# Side-chain recognition between a minibinder and a rhodanese domain

The target was a rhodanese domain-containing protein from Prochlorococcus.

Target sequence: MGNYPKTLNAFDLNEWFNSEDENPIIIDVREDSELEIACFSREFLHLPISKVSAEYVKTKISDLKDKKFVVLCHAGIRSYNFGQWALENNLVNEIWNLEEGIDGWSQYIDQTIPRY

Starting minibinder: SSERLRRAAERVLEVLAGDPALRFNFKNFMDRDESPQRPRLSRRIRAFIARALAAARAGTLDRERLARELRAVFR

This is the structural model for those sequences.
Amino acid sequence: MGNYPKTLNAFDLNEWFNSEDENPIIIDVREDSELEIACFSREFLHLPISKVSAEYVKTKISDLKDKKFVVLCHAGIRSYNFGQWALENNLVNEIWNLEEGIDGWSQYIDQTIPRY
Amino acid sequence: SSERLRRAAERVLEVLAGDPALRFNFKNFMDRDESPQRPRLSRRIRAFIARALAAARAGTLDRERLARELRAVFR
């Protein structure tokens, strides 16, 4: 079984939000200091990588396991690692990595978000 | 040269000891050989190591700088 998250870019995610499909649950894995600089446009679960463990994540999302998730960080590397790890530990059934992270989202979709 | 690599590795381990987020990301890199991200991460890691060795030779090896640079690898 592949343990790789699916991938989408900022335009794909924006179209998902504008579609009739149920919105994905957004996970932001950045640390608190990064959120002070730039905050995502939509509602999200903040799961900072420094606190990540199977137990911690289960307390936050076990009742949401059947939902579709999109995970982001600044540029997509940390969030990709989170997605692989979450699939491997059976914490999610479907997770997508936001290519280029919040930096890409800020650049292409919501220019009110500072780039850093 | 193998001693320089050993010293650089020790400095990286010290940085990782102080940073749980870096430990998570570095462990995932080490544990997963077939990630689509691996070629880019490998290049970034090699560049990071080269800079750490150069700083060590110049006597300018700085823990806070190494931590910032390593965080940049995993942005």

Every structure and every change in binding described here was predicted by a computational model, and none was measured.

## The binder's loop and fourth helix

The first variant combined the binder swaps E34S/P36I/V73R, and predicted affinity fell. In the starting design, the backbone of binder E34, in helix 2, had hydrogen-bonded to target Y4, while P36 in the following loop rested against target Y4 and Y80. Binder V73, in helix 4, had only grazed target I77. The variant could not be placed reliably on the target, so its contacts were unknown and no single swap could be blamed. The starting design remained the current lead.

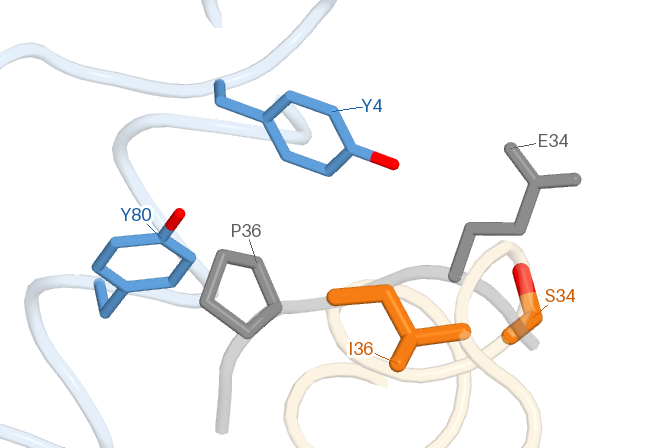
Binder swaps P36I and E34S, overlaid on the starting pose near target Y4 and Y80, with old side chains in gray, new ones in orange and target residues in blue. These views use one predicted model apiece and draw its polar contacts as dashes; the text follows the consensus of the predictions, so the two can differ.

With R44E, in the binder's third helix, predicted affinity was essentially unchanged. The arginine had only brushed target I77, and the glutamate found no lasting partner. Elsewhere, binder R75 gained backbone hydrogen bonds to target H74 and R78, while binder F74 lost its packing against target I77. Tolerance of a full charge reversal suggested that position 44 lay at the margin of the interface. The swap was not kept.

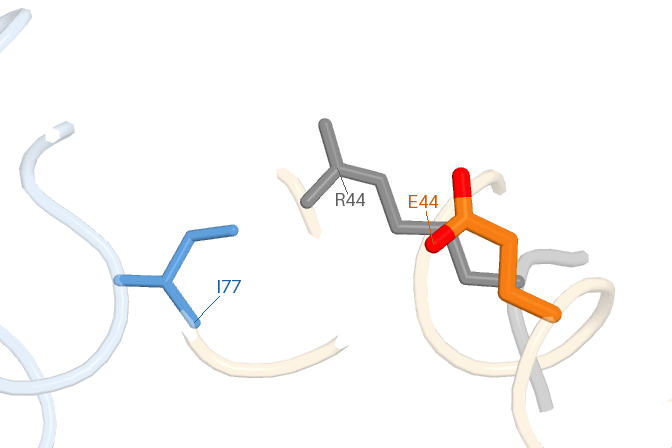
The binder's R44E swap beside target I77.

F74I, in helix 4, raised predicted affinity sharply. The phenylalanine had lain against target I77 and made a backbone hydrogen bond to target R78. Isoleucine preserved both interactions and also packed against R78, whose long side chain offers a nonpolar stem beneath its charged tip.

The binder shifted on the target as well. Its F29 came to rest on target I77 and N81, and its R32 moved to target Y80, giving up target Q84 and a salt bridge with target E88. The bond from binder E34 to target Y4 also disappeared. The compact, branched isoleucine may have let the helices settle in a way that the larger ring did not. This variant became the current lead.

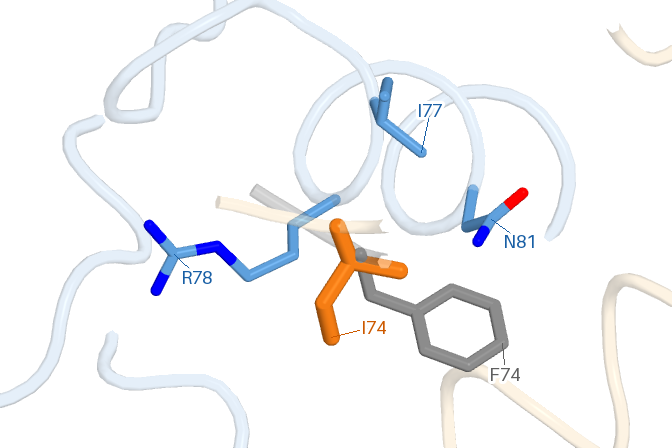
F74I on the binder, with target I77, R78 and N81.

## Helix 2 against the target helix

Predicted affinity dropped steeply with F24R/R32I/R38W. In the current lead, binder F24 sat in a largely hydrophobic patch formed by target I49, V52, N81, F82 and W85. Binder R32 lay against target Y80 and hydrogen-bonded to target N81, and binder R38 touched target Y4. No dependable arrangement emerged for the variant. Placing a charge in the hydrophobic patch was a plausible cost, as was losing the hydrogen bond at position 32, but the effects could not be separated.

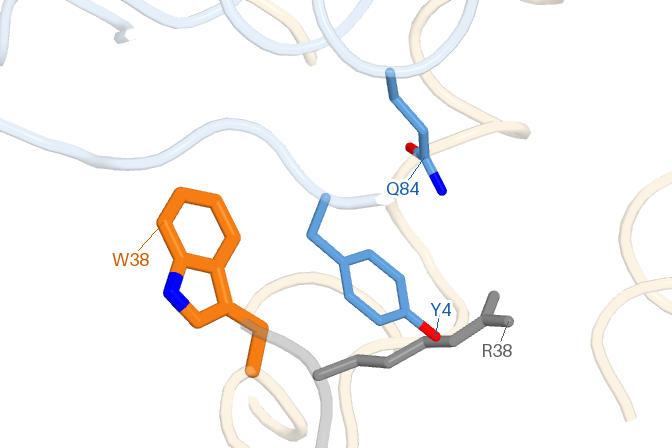
Binder R38W near target Y4 and Q84, with the variant superimposed on the earlier pose.

The pair F24V/R32V also brought a large fall in predicted affinity, and left the binding geometry uncertain. Valine kept binder position 24 nonpolar, but was probably too short to span the patch from target I49 to W85 as the phenyl ring had. At position 32 it could offer neither arginine's reach toward target Y80 nor a side-chain hydrogen bond to target N81. Either loss, or both, could have been responsible.

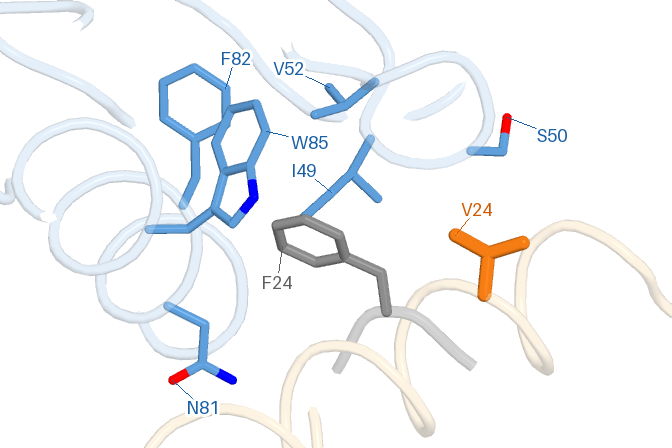
The binder swap F24V among target I49, S50, V52, N81, F82 and W85.

When F29L was made alone, predicted affinity fell heavily. Binder F29 had been in contact with target I77 and N81 since the shift that accompanied F74I, whereas the leucine variant had no well-defined placement. Because leucine is also hydrophobic, the result suggested that this site depended on the size or flat face of the aromatic ring.

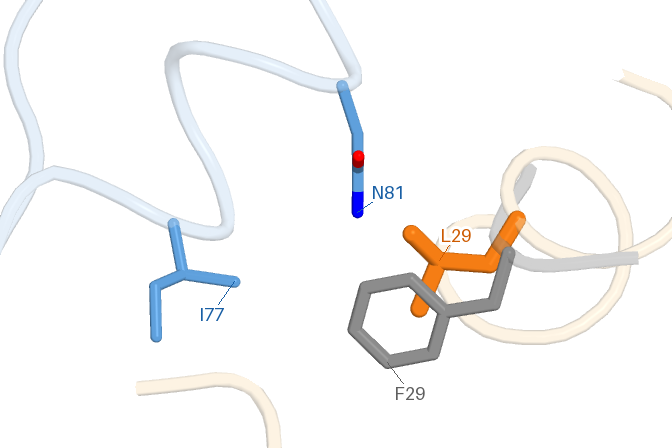
Binder F29L next to target I77 and N81.

D31K/D33Y lowered predicted affinity by a wide margin. Neither binder aspartate had made a persistent contact with the target, and the variant could not be positioned with confidence, so the contacts did not explain the result. The current lead still carried F74I alone.

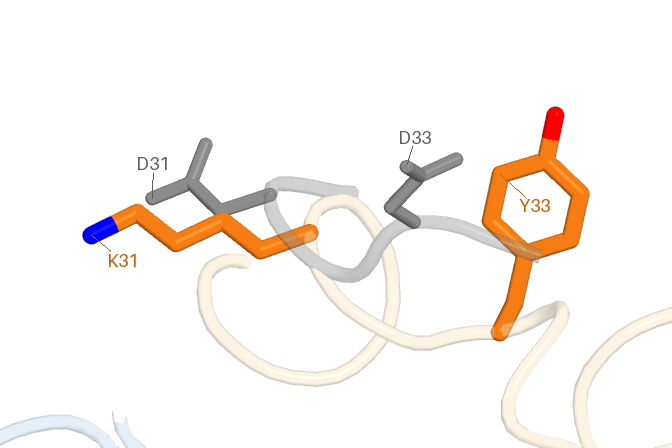
Binder swaps D33Y and D31K laid onto the earlier pose, with no target residue near enough to be drawn.

For A21Q/N28Y/D31K, predicted affinity rose. Binder A21 had touched target I49 and S50; the longer glutamine lay against target E31, I49 and R78 and hydrogen-bonded to R78. Binder N28 had reached only target N81, whereas tyrosine spread across target N81, Q84, W85 and E88 and formed a hydrogen bond with E88. Binder K31 made a salt bridge with that same glutamate, which the former aspartate could not have done. Binder F24, meanwhile, lost touch with target V52.

Each new side chain thus found a complementary partner, although this variant alone could not apportion the gain. It also showed that lysine at position 31 was acceptable in these surroundings, despite the result with D31K/D33Y. All three swaps joined F74I in the current lead.

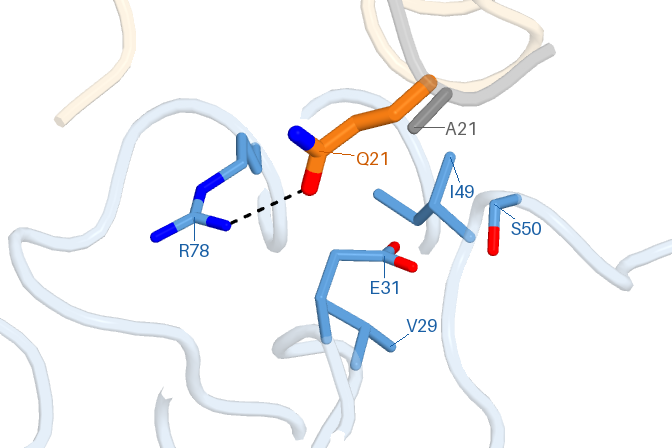
A21Q on the binder, surrounded by target V29, E31, I49, S50 and R78.

## The target surface from I77 to E88

The reversion Y28N sent predicted affinity far down. Asparagine kept the contact with target N81 but gave up the tyrosine's packing on target Q84, W85 and E88, along with its hydrogen bond to E88. A hydrogen bond between binder S35 and target Y4 was lost too. This single swap identified Y28 as an important contributor to the current lead, probably because it combined a broad ring with a hydroxyl able to reach the carboxylate.

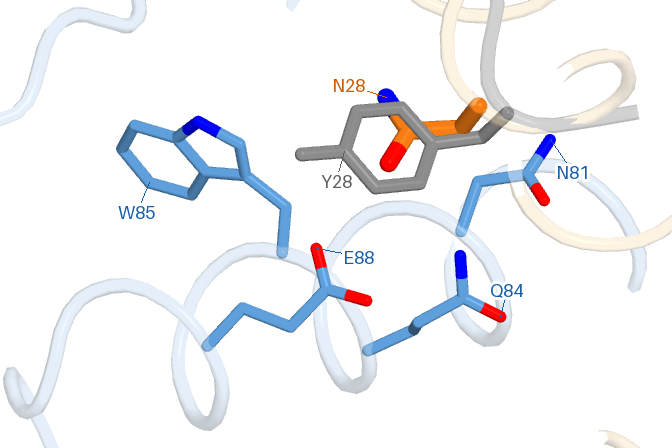
Binder Y28N opposite target N81, Q84, W85 and E88.

Another reversion, I74F, likewise produced a steep fall in predicted affinity. The phenylalanine retained the backbone hydrogen bond to target R78 but lacked isoleucine's packing against target I77 and R78. The effect extended to helix 2, where binder Y28 lost its packing on target E88, binder F29 on target I77 and binder R32 on target Y80. New contacts from binder D33 to target Q84, and from binder S35 and P36 to target Y4, evidently did not compensate. Isoleucine had now been preferred in two backgrounds, supporting the inference that position 74 influenced how the whole binder was seated.

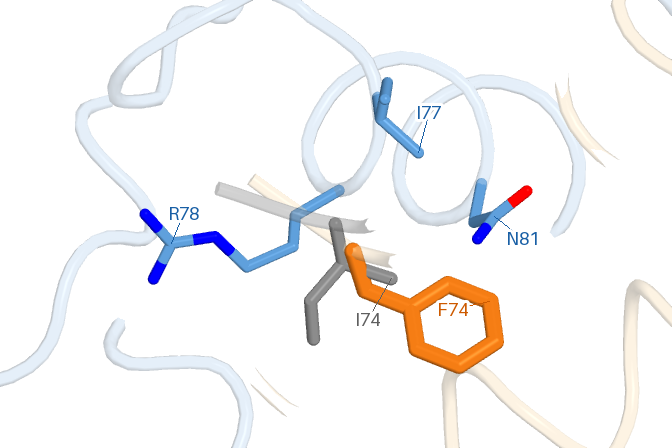
The binder's I74F swap, shown with target I77, R78 and N81.

Predicted affinity was much lower with Y28N/F29L than in the current lead. Binder N28 touched target N81 and made a backbone hydrogen bond to target Q84, but no longer reached target W85 or E88. Binder L29 only skimmed target N81 and left target I77. Binder F24 regained target V52, and binder R38 packed against and hydrogen-bonded to target Q84, without rescuing the variant. Each swap had already been costly alone, and the thinner packing here was consistent with a need for both rings.

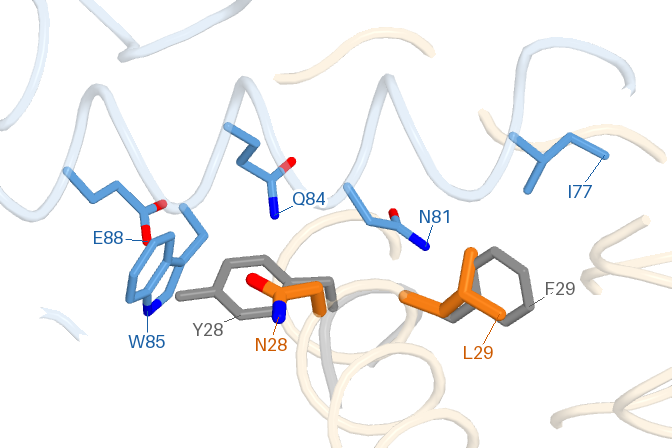
Binder swaps Y28N and F29L along target I77, N81, Q84, W85 and E88.

Q21L/Y28T/R38E caused a large drop in predicted affinity, and no trustworthy complex was obtained. Leucine could not reproduce the side-chain hydrogen bond from binder Q21 to target R78, and threonine was probably too small to cover the stretch from target N81 to E88 as Y28 had. The glutamate reversed the charge of a binder loop residue that had rested on target Y4. The loss of Y28 might have sufficed, so little could be concluded about the other two swaps.

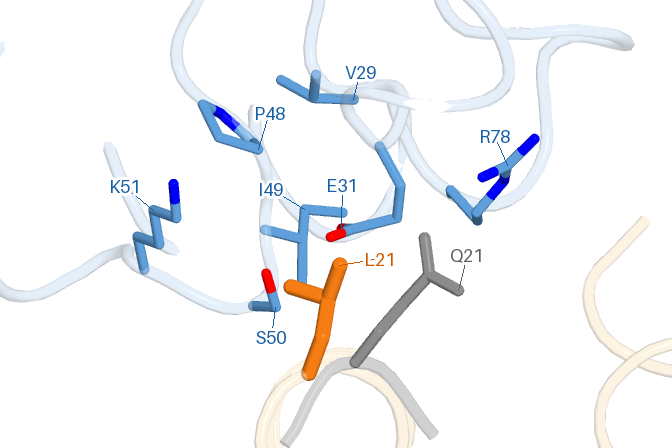
Binder Q21L, superimposed on the earlier pose, with target V29, E31, P48, I49, S50, K51 and R78.

After the single swap N25W, predicted affinity fell sharply. Binder N25 had lain against target R78 and hydrogen-bonded to target N81, in the middle of the contact face of helix 2. The variant's position on the target was unresolved. Most likely the bulky indole could neither fit the space occupied by the small amide nor replace its hydrogen bond. The current lead stayed as it was.

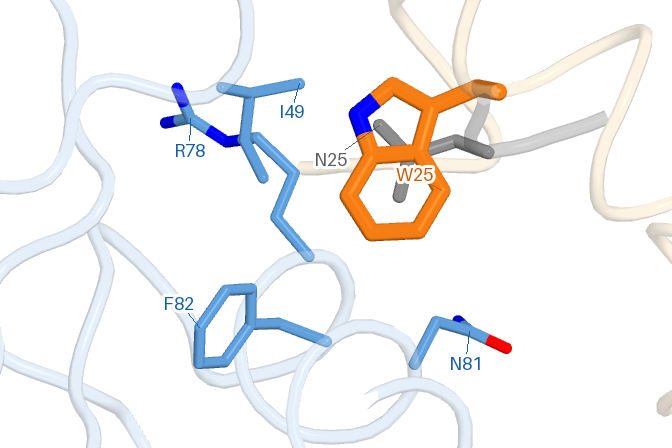
N25W on the binder, amid target I49, R78, N81 and F82.

## The binder's C-terminus, loop and helical face

R38Y/R75E left predicted affinity about level. In the binder's loop, R38 had touched target Y4, and tyrosine extended that contact to target N3 and Q84. At the C-terminus, binder R75 had hydrogen-bonded to the backbones of target A75 and Y116; glutamate exchanged these for a bond from its own backbone to target R78. The bond from binder S35 to target Y4 was also lost. Gains and losses may have cancelled, or both swaps may have mattered little. The variant was not adopted.

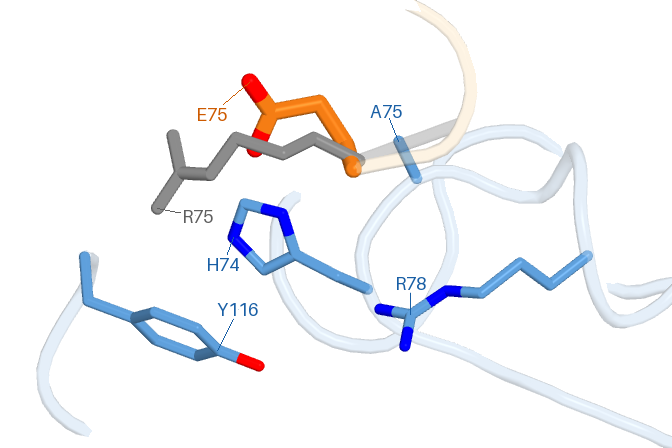
Binder R75E beside target H74, A75, R78 and Y116.

With K31E/R32M, predicted affinity declined greatly. Binder K31 had formed the salt bridge with target E88, while binder R32 had lain against target Y4 and Y80 and hydrogen-bonded to target N81. Neither replacement held a stable contact. Glutamate would be expected to repel target E88, and methionine, though long and flexible, lacks arginine's hydrogen-bond donors. The share owed to each swap remained unknown.

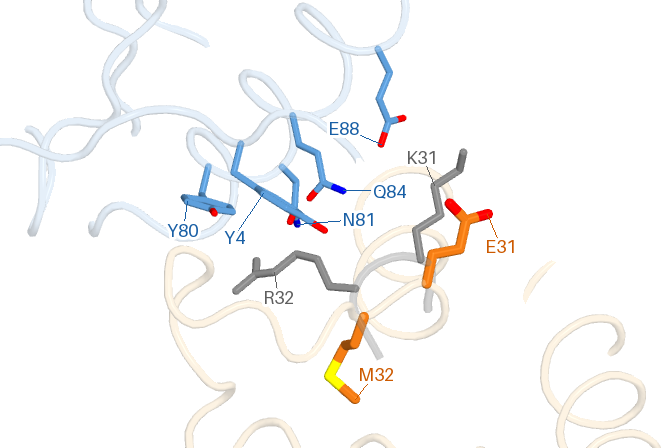
Binder swaps R32M and K31E, with target Y4, Y80, N81, Q84 and E88.

The variant P20T/F29A/R75V showed a severe fall in predicted affinity. In the current lead, binder P20 touched target S50, binder F29 covered target I77 and N81, and binder R75 bonded to the backbones of target A75 and Y116. The new complex was too uncertain for its contacts to be read. Since even leucine had been a poor substitute for F29, alanine was a likely cause, though the other swaps may have contributed.

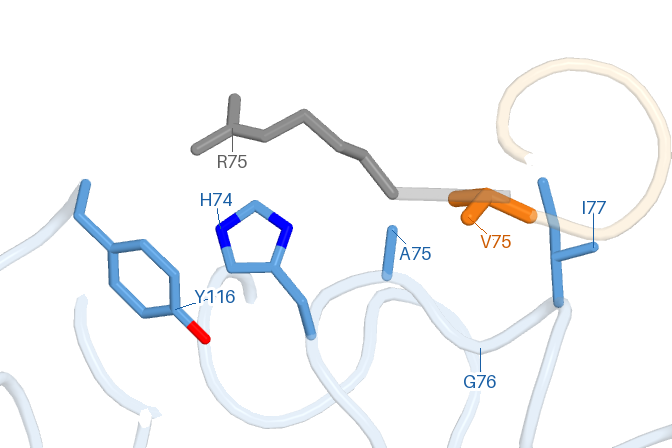
Binder R75V, laid onto the earlier pose, near target H74, A75, G76, I77 and Y116.

F24I/I74V cut predicted affinity deeply and gave no reliable binding mode. Both swaps preserved hydrophobic character while reducing size. Isoleucine at binder position 24 may have covered target I49, N81, F82 and W85 less fully than the ring, and valine at position 74 may have fallen short of target I77 and R78. The two were not separated, but nonpolar character alone was apparently insufficient for the pair.

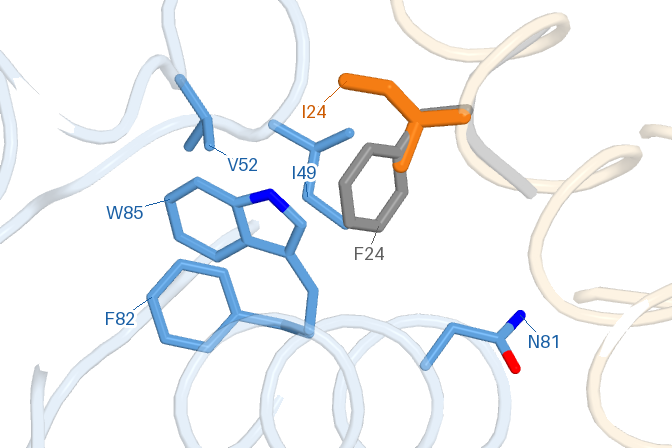
Binder F24I, overlaid on the earlier pose, among target I49, V52, N81, F82 and W85.

Predicted affinity rose with R38Y/R75H. Binder Y38 again reached target N3 and Q84 as well as Y4, and the bond from binder S35 to target Y4 again disappeared. Binder H75 lost the arginine's backbone bond to target A75 but kept a hydrogen bond to the backbone of target Y116. It also made a backbone hydrogen bond to target H74 and packed against both target H74 and Y116.

This variant differed from R38Y/R75E only at position 75, so histidine was favored over glutamate there, perhaps because its ring suited those two aromatic target residues. Whether Y38 helped in itself was not established. Both swaps entered the current lead.

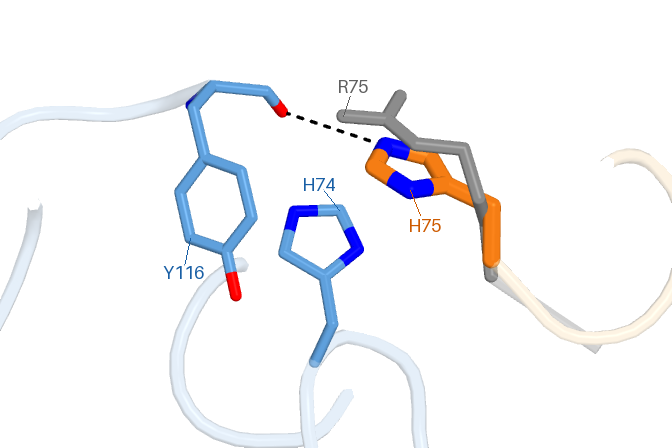
The binder's R75H swap with target H74 and Y116.

## The assembled interface

The best design of the series carried A21Q/N28Y/D31K/R38Y/F74I/R75H. Its predicted affinity was far above that of the starting design, and its interface was modelled with confidence.

Final minibinder: SSERLRRAAERVLEVLAGDPQLRFNFKYFMKRDESPQYPRLSRRIRAFIARALAAARAGTLDRERLARELRAVIH

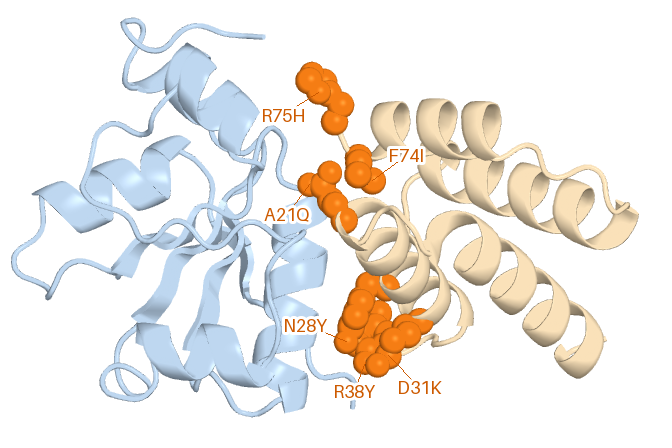
The whole final complex, with the target in pale blue, the binder in pale orange and the side chains that differ from the start as orange spheres.

The predictions favored a binder that covered the target helix from I77 to E88 with closely fitted side chains. The firmest evidence came from single swaps. Binder position 74 preferred isoleucine to phenylalanine against target I77 and R78, and position 29 preferred phenylalanine to leucine against target I77 and N81. Position 28 preferred a tyrosine reaching target W85 and E88 to a short asparagine, while position 25 preferred a small amide bonded to target N81 over tryptophan.

Combined swaps supported the remaining features less directly. These were a phenylalanine at binder position 24 for the patch around target I49, F82 and W85, a glutamine at 21 for target R78, a lysine at 31 for target E88, and an arginine at 32 for target Y80 and N81. At the edges, histidine at binder position 75 suited target H74 and Y116, and tyrosine at 38 was accommodated beside target N3 and Y4.

The predictions argued against shrinking the aromatic residues of binder helix 2 and against placing large rings at positions 25 or 74. More tentatively, they disfavored a charge at position 24, an acid facing target E88, and a nonpolar replacement for binder R32.